# Sequence changes in a minibinder against an Aminobacter HTH araC/xylS-type domain-containing protein

Target: MSSPFRPAAAGRLGNNDVAKRLTLLRLGRIGGVLQFIDANLHRPDLDLALLMQQFRMSRAHLYRMFAGDGGVRAVIRDRRLNAAYRQLLSHQGKTGSITSIAHRLGFSSSNQFLRAFREQFGVTPSEVRHEGMSIGERGLQAHLRKVKR

Starting binder: SSKELKKFAKRMERRIKRLAKAKSPEEFVDEAEELAKEIKEKLKKLPGFLRSPLKEFFQDAFLRAASEFVRRNQ

The two are predicted to dock like this:
Amino acid sequence: MSSPFRPAAAGRLGNNDVAKRLTLLRLGRIGGVLQFIDANLHRPDLDLALLMQQFRMSRAHLYRMFAGDGGVRAVIRDRRLNAAYRQLLSHQGKTGSITSIAHRLGFSSSNQFLRAFREQFGVTPSEVRHEGMSIGERGLQAHLRKVKR
Amino acid sequence: SSKELKKFAKRMERRIKRLAKAKSPEEFVDEAEELAKEIKEKLKKLPGFLRSPLKEFFQDAFLRAASEFVRRNQ
């Protein structure tokens, strides 16, 4: 307790500024992990073990990092599904099989892809491909009618 | 409509990008939390078809703004 040069700024500025700096550093690490995930969605070996090796992070650390999102596996799946959704809306997504889109995005089973896609979005990949932006308006209108009942 | 939602997303993205010009980490985080609450309230009214891709879009925008803030203040 007798430090002759205890930093008055650190002690009197309070821990709020330090906590906010730590929050920003944590967000930077999260961003790096997500950027790597997004660049590697095509890889069948994109999983918790790959992230642990790539970032030198423990299983517990990665679990805590994404706990609010349901864990690393859920984050990867959700990003793959959102990427598939964007491809189906694009002009390039109007061609080719839905099965090939799923495979390119790291899904090993087209049936698992179709179920996960419907669970995530409430619509099928075929519906998104054929209806495009109008499926969004129809879905919103149907959602609002359900809420009003 | 989807056009109104697209305008909302562009407006929010611009507000998120301005966070990188915050004067302090406290200003950045406090303003980001307030903005995130506004976005969360809008998104919870949406079906999953719209909510899921927009949630990802905004999450990525916040992370980019945080990265840029750190870069500018190093």
């Amino acid at each position: 307790m007798s430090s002759p040069f205890r930093p008055a700024a650190a002690g009197r500025l309070g821990n709020n500024d330090v906590a906010k700096r730590l929050t920003l550093l944590r967000l930077g690490r999260i961003g790096g992990v997500l950027q790597f995930i997004d660049a590697n969605l095509h890889r069948p070996d994109l999983d918790l073990a790959l992230l642990m090796q790539q970032f030198r992070m423990s299983r517990a650390h990665l679990y805590r990092m994404f706990a609010g999102d349901g864990g690393v596996r859920a984050v990867i799946r959700d990003r793959r599904l959102n990427a598939a959704y964007r491809q189906l809306l694009s002009h390039q997504g109007k061609t080719g099989s839905i099965t090939s889109i799923a495979h390119r995005l790291g899904f090993s089973s087209s049936n698992q892809f179709l179920r996960a896609f419907r669970e995530q979005f409430g619509v099928t990949p075929s519906e998104v491909r054929h209806e495009g932006m109008s499926i969004g308006e129809r879905g919103l209108q149907a959602h609002l009618r359900k809420v009003k009942r | 409509s989807s056009k109104e939602l697209k305008k909302f997303a562009k407006r929010m993205e611009r507000r998120i990008k301005r966070l990188a010009k915050a004067k302090s980490p406290e200003e950045f985080v406090d303003e980001a939390e307030e903005l995130a609450k506004e976005i969360k309230e809008k998104l919870k009214k949406l079906p999953g078809f719209l909510r899921s891709p927009l949630k990802e879009f905004f999450q990525d925008a916040f992370l980019r703004a945080a990265s840029e803030f750190v870069r500018r203040n190093q």

All structures and binding effects here are model predictions, and experiments might show otherwise.

## Trial 1: F49A and D60Q

Next to the reference (the best design so far, initially the starting binder), this variant is predicted to bind far worse. In binder helix 3, F49 packs against target Y85, F121, V123, I135 and G136, and D60 forms a salt bridge with target R79. The changes remove a ring and a charge, and no reliable pose emerges. Either loss could be responsible.

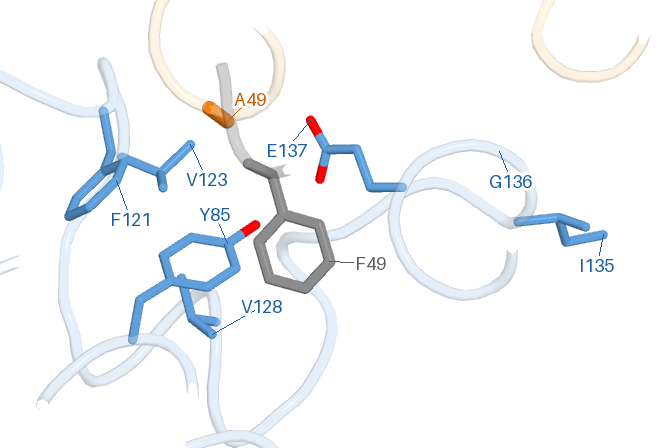
F49A near target Y85, F121, V123 and I135, with the old side chain gray, the new one orange and target residues blue. Here and below, any dashes link polar atoms that lie close in one sampled model; a bond that most other predictions lack is treated as absent in the text.

## Trial 2: E56T

The E56T variant's predicted engagement with the target fades. In helix 3, E56 packs against target R79 and N82, hydrogen-bonds to N82 and forms salt bridges with R79 and R86, although it lies near the like-charged D38. Threonine keeps only the hydrogen bond, suggesting that it is too short.

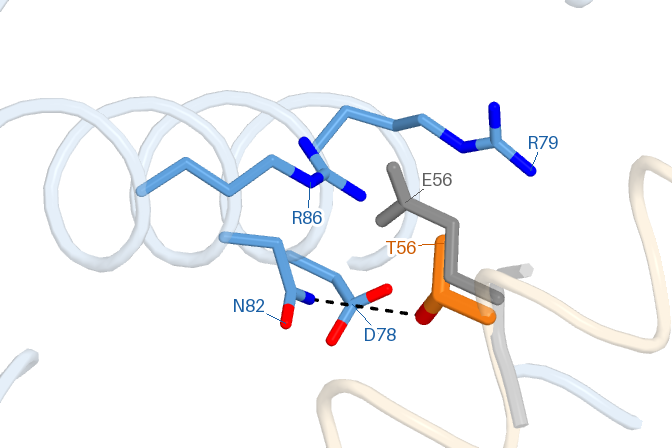
E56T beside target R79, N82 and R86.

## Trial 3: S52L

Modelled with the target, S52L appears a far weaker binder. In helix 3, S52 hydrogen-bonds to target N82 and Q120 and rests against Q120 and F121. Leucine yields no dependable pose, plausibly because it is bulkier and lacks the hydroxyl.

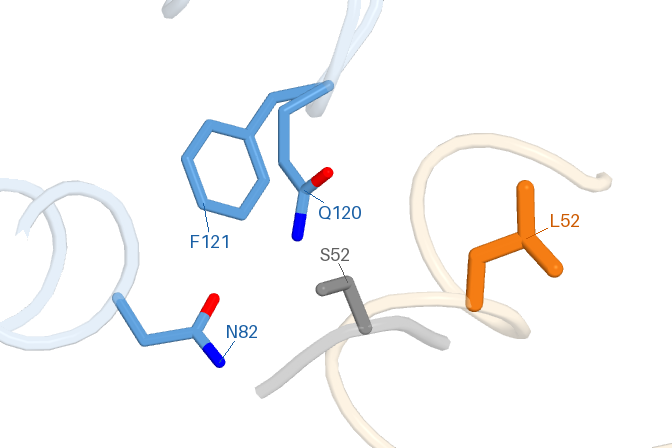
S52L beside target N82, Q120 and F121.

## Trial 4: P47D and E56S

Compared with the reference, predicted binding is far worse. Loop residue P47 lies against target H143, whereas aspartate finds no stable partner. S56, like threonine, retains only the hydrogen bond to target N82. Binder F49 also loses its backbone hydrogen bond with target F121, so the damage extends beyond the changed positions.

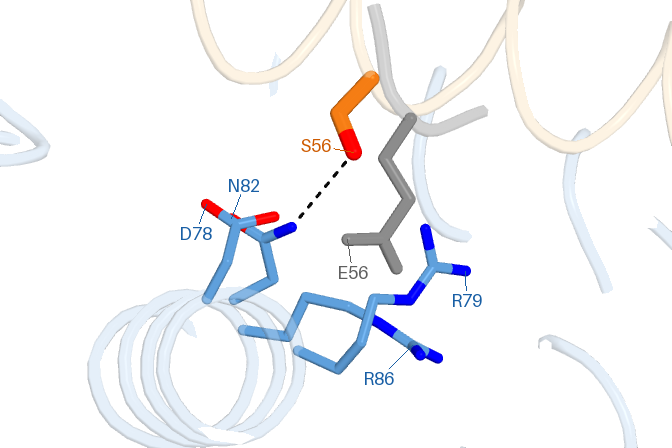
E56S beside target R79, N82 and R86.

## Trial 5: L63R

The L63R variant's engagement is expected to remain about steady. L63, in helix 3, packs against target L27, I30 and G31; arginine meets G31 and L34 in a shifted pose. Binder F28 moves from target L24 to L27, and binder Q59 gains a hydrogen bond to target D69. Gains and losses may offset each other, and the reference stays.

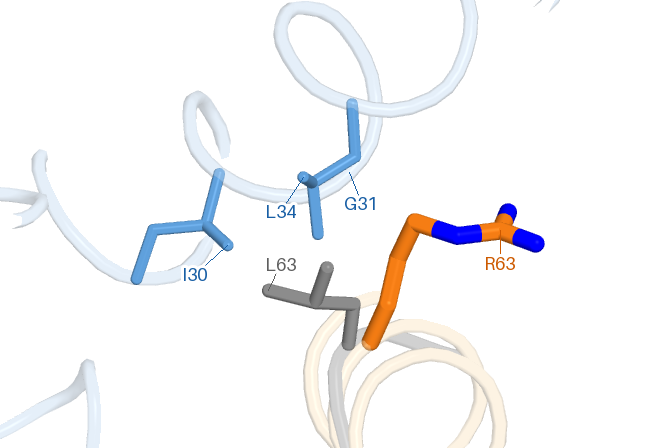
L63R near target I30, G31 and L34, with the old binder laid onto the new pose.

## Trial 6: E33Y and S52T

In the modelled complex, this variant seems a far weaker binder and has no trustworthy pose. E33, in helix 2, only grazes target K20. Threonine preserves the hydroxyl at position 52 but adds a methyl group, which might crowd target N82, Q120 and F121. A contribution from the tyrosine cannot be excluded.

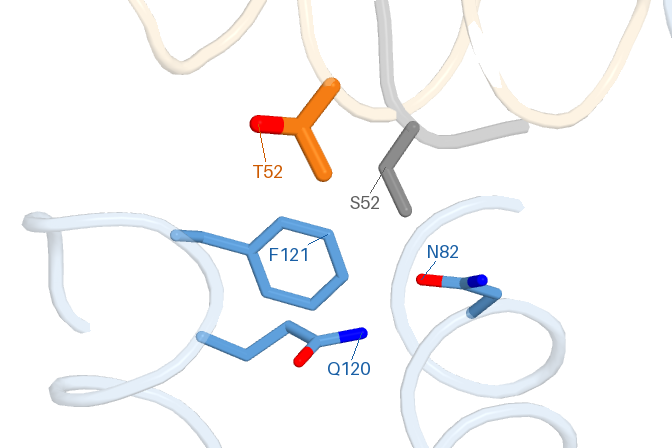
S52T beside target N82, Q120 and F121.

## Trial 7: S2E and E56R

Relative to the reference, this pair is predicted to bind far worse, with no well-defined pose. S2, in helix 1, lightly touches target E137, and E56 pairs with target R79 and R86. Both changes could therefore bring like charges together.

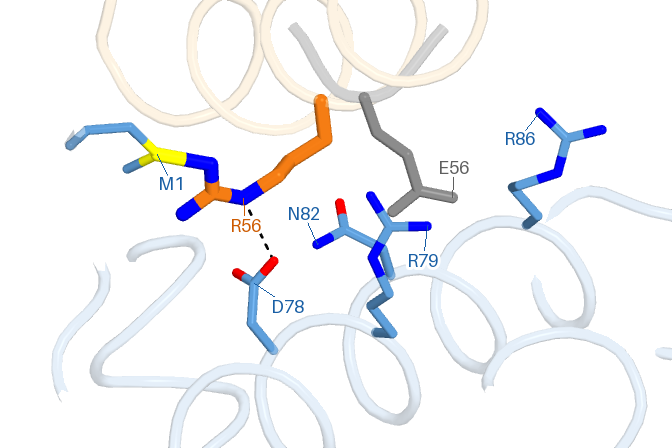
E56R near target R79, N82 and R86.

## Trial 8: P53F and E56F

Predicted engagement falls steeply, leaving the pose unresolved. P53, in helix 3, sits against the rings of target Y85 and F121, where phenylalanine may not fit. F56 also gives up glutamate's salt bridges and hydrogen bond. The two effects cannot be separated.

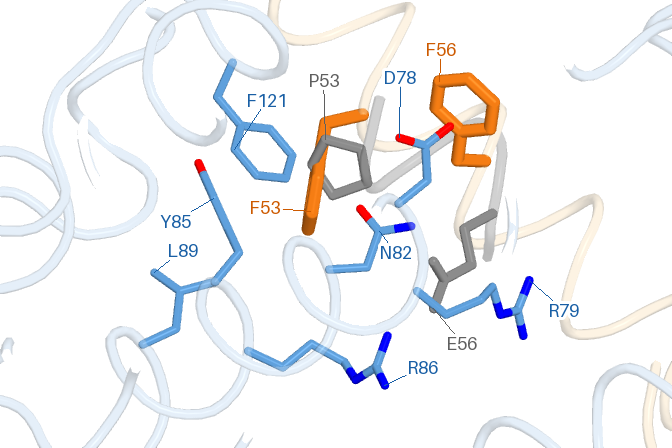
P53F and E56F near target R79, N82, Y85 and F121.

## Trial 9: P47M and Q59F

As modelled, this variant looks a weaker binder. M47 loses proline's contact with target H143. In helix 3, F59 trades a hydrogen bond to target R79 for packing against P4 and L34. The pose shifts and binder F49 leaves target F121 and V123, a loss the new contacts apparently do not repay.

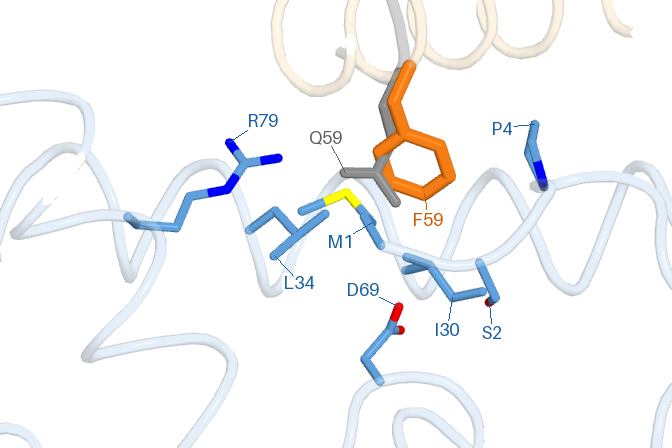
Q59F near target P4, L34 and R79.

## Trial 10: E33L

Against the reference, E33L is predicted to bind worse. Glutamate brushes target K20, while leucine makes no lasting contact. Binder V29 and F49 lose target L24 and V123, respectively. Attraction to the lysine may matter, but so faint a contact explains little.

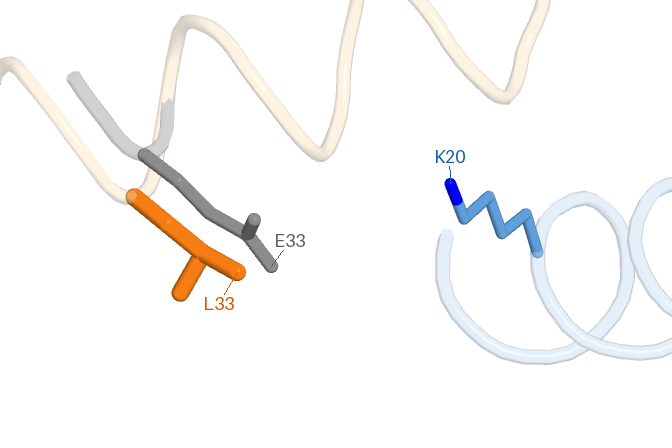
E33L near target K20.

## Trial 11: S2A and P25Q

This variant's computed engagement weakens. Position 2 still just reaches target E137. In helix 2, P25 packs against target K20, R21 and L24; glutamine keeps only the last two, and binder V29 also loses L24. The compact proline may seat this helix better, although its effect is not isolated.

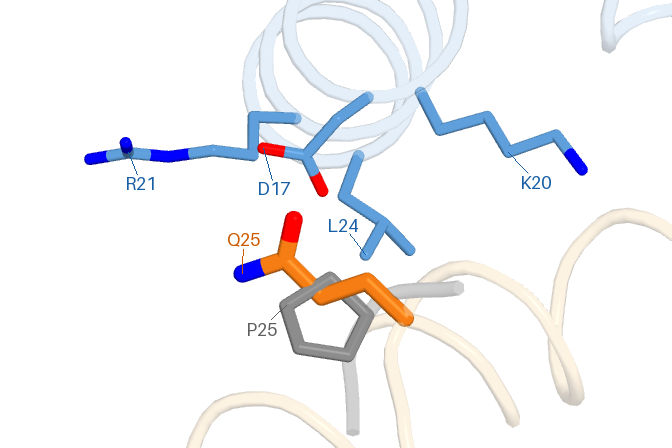
P25Q beside target K20, R21 and L24.

## Trial 12: P25E and P53A

The modelled variant appears a much weaker binder. E25 exchanges proline's packing for a hydrogen bond to target T23, and A53 no longer rests on target Y85 and F121. The pose moves, pulling binder F28 and V29 off target L24. Nonpolar contact thus diminishes in two separate patches, which may explain the drop.

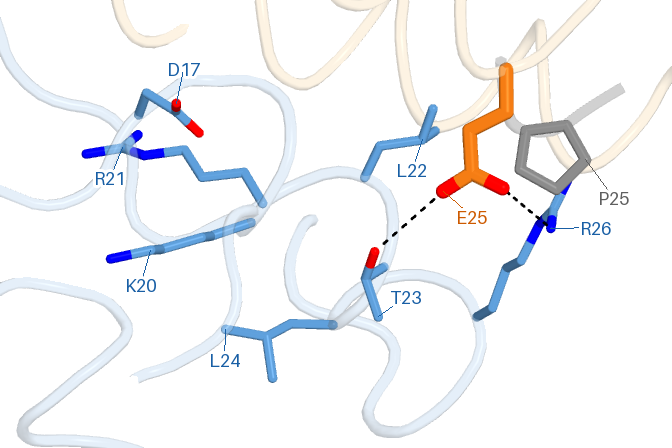
P25E near target K20, R21, T23 and L24.

## Trial 13: E56Q and L63Y

Next to the reference, this variant is predicted to bind better, and both changes are carried forward. Q56 keeps the packing against target R79 and N82 and the hydrogen bond to N82. It gives up both salt bridges but avoids the like charge near target D38. Y63 retains leucine's contacts and adds target P4 and L34, while binder Q59 loses its hydrogen bond to target R79. Wider packing, reduced repulsion or both may account for the gain.

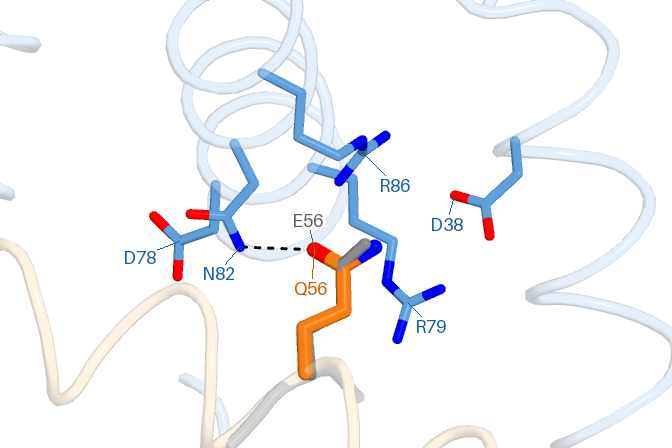
E56Q near target D38, R79, N82 and R86.

## Trial 14: A36G and A66K

Engagement is expected to fall sharply from the new reference. In helix 2, G36 loses alanine's faint contacts with target M1 and F5. In helix 3, A66 lies against target L27, and lysine reaches I30 as well. The pose shifts, separating binder F28 from target L24. Glycine may loosen its helix, or the long, charged lysine may suit this nonpolar surface poorly.

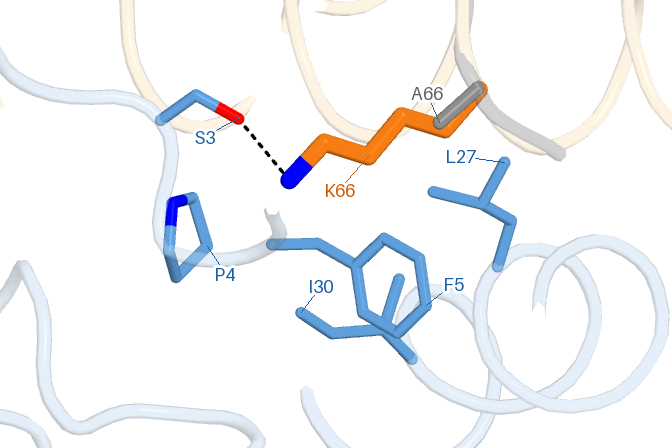
A66K near target L27 and I30, with the old binder laid onto the new pose.

## Trial 15: E26R and Q56W

In complex with the target, this variant is modelled as a far weaker binder. R26, in helix 2, removes a like charge near target D17 but only skims N16, D17 and K20. W56 packs against target L34, D78 and R79 and loses N82 entirely. Binder F49 and S52 also shed contacts, suggesting that the large ring disturbs helix 3.

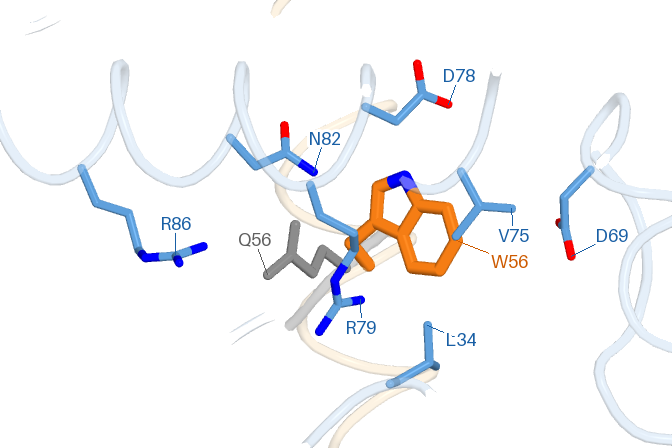
Q56W near target L34, D78, R79 and N82.

## Trial 16: V70I

Compared with the reference, V70I is predicted to bind better and is retained. Late in helix 3, valine packs against target L25, whereas the larger isoleucine touches L24, L25 and G28 only lightly. These contacts do not clearly explain the improvement.

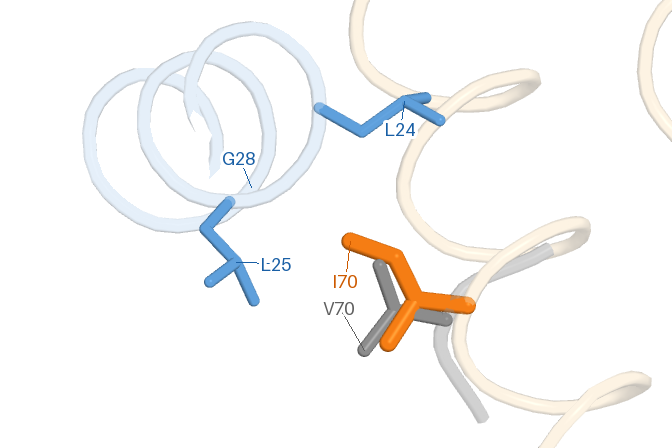
V70I near target L24, L25 and G28.

## Trial 17: F69W and Q74M

Predicted engagement strengthens, and both changes are kept. In helix 3, W69 packs against target L24, as phenylalanine does. Terminal Q74 has no stable contact, but methionine lies against target R21 and L25. Binder V29 loses target L24. The larger ring and the new nonpolar contact could each contribute.

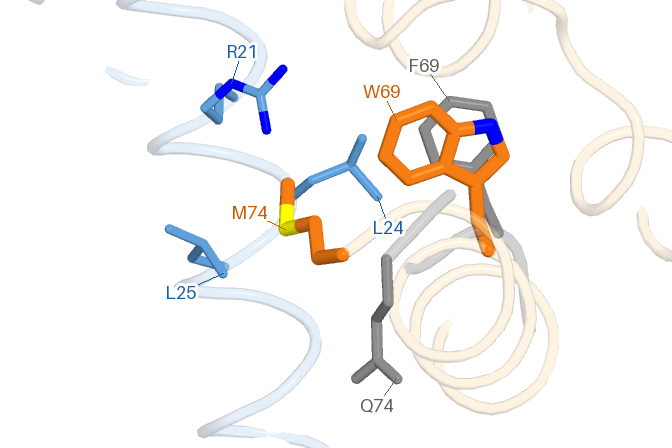
F69W and Q74M beside target R21, L24 and L25.

## Final design

The best design carries E56Q, L63Y, F69W, V70I and Q74M. It is predicted to bind far better than the starting binder, with a confidently modelled interface.

Final binder: SSKELKKFAKRMERRIKRLAKAKSPEEFVDEAEELAKEIKEKLKKLPGFLRSPLKQFFQDAFYRAASEWIRRNM

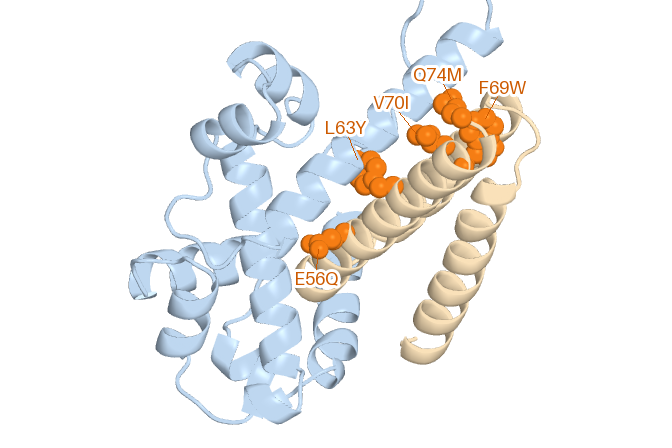
The final complex, with the target pale blue, the binder pale orange and side chains that differ from the start as orange spheres.

## What the predictions favor

Around target Y85 and F121, the predictions favor an aromatic residue at binder position 49, a small hydroxyl at 52 and prolines at 47 and 53. Position 56 appears to need a medium-length polar side chain that both packs against target R79 and hydrogen-bonds to N82, but it need not be charged. Binder D30 and D60 retain salt bridges with target K20 and R79.

Along the target helix from R21 to L34, they favor broad, largely nonpolar packing from binder P25, F28, Y63, A66, W69, I70 and M74, although arginine is tolerated at 63.

Designs are predicted to fare worse with larger residues at 52, with short, aromatic or positive residues at 56, with leucine at 33, or without F49 or the interface prolines. Only S52L, E56T and E33L among these are tested alone, so the other cautions are less certain.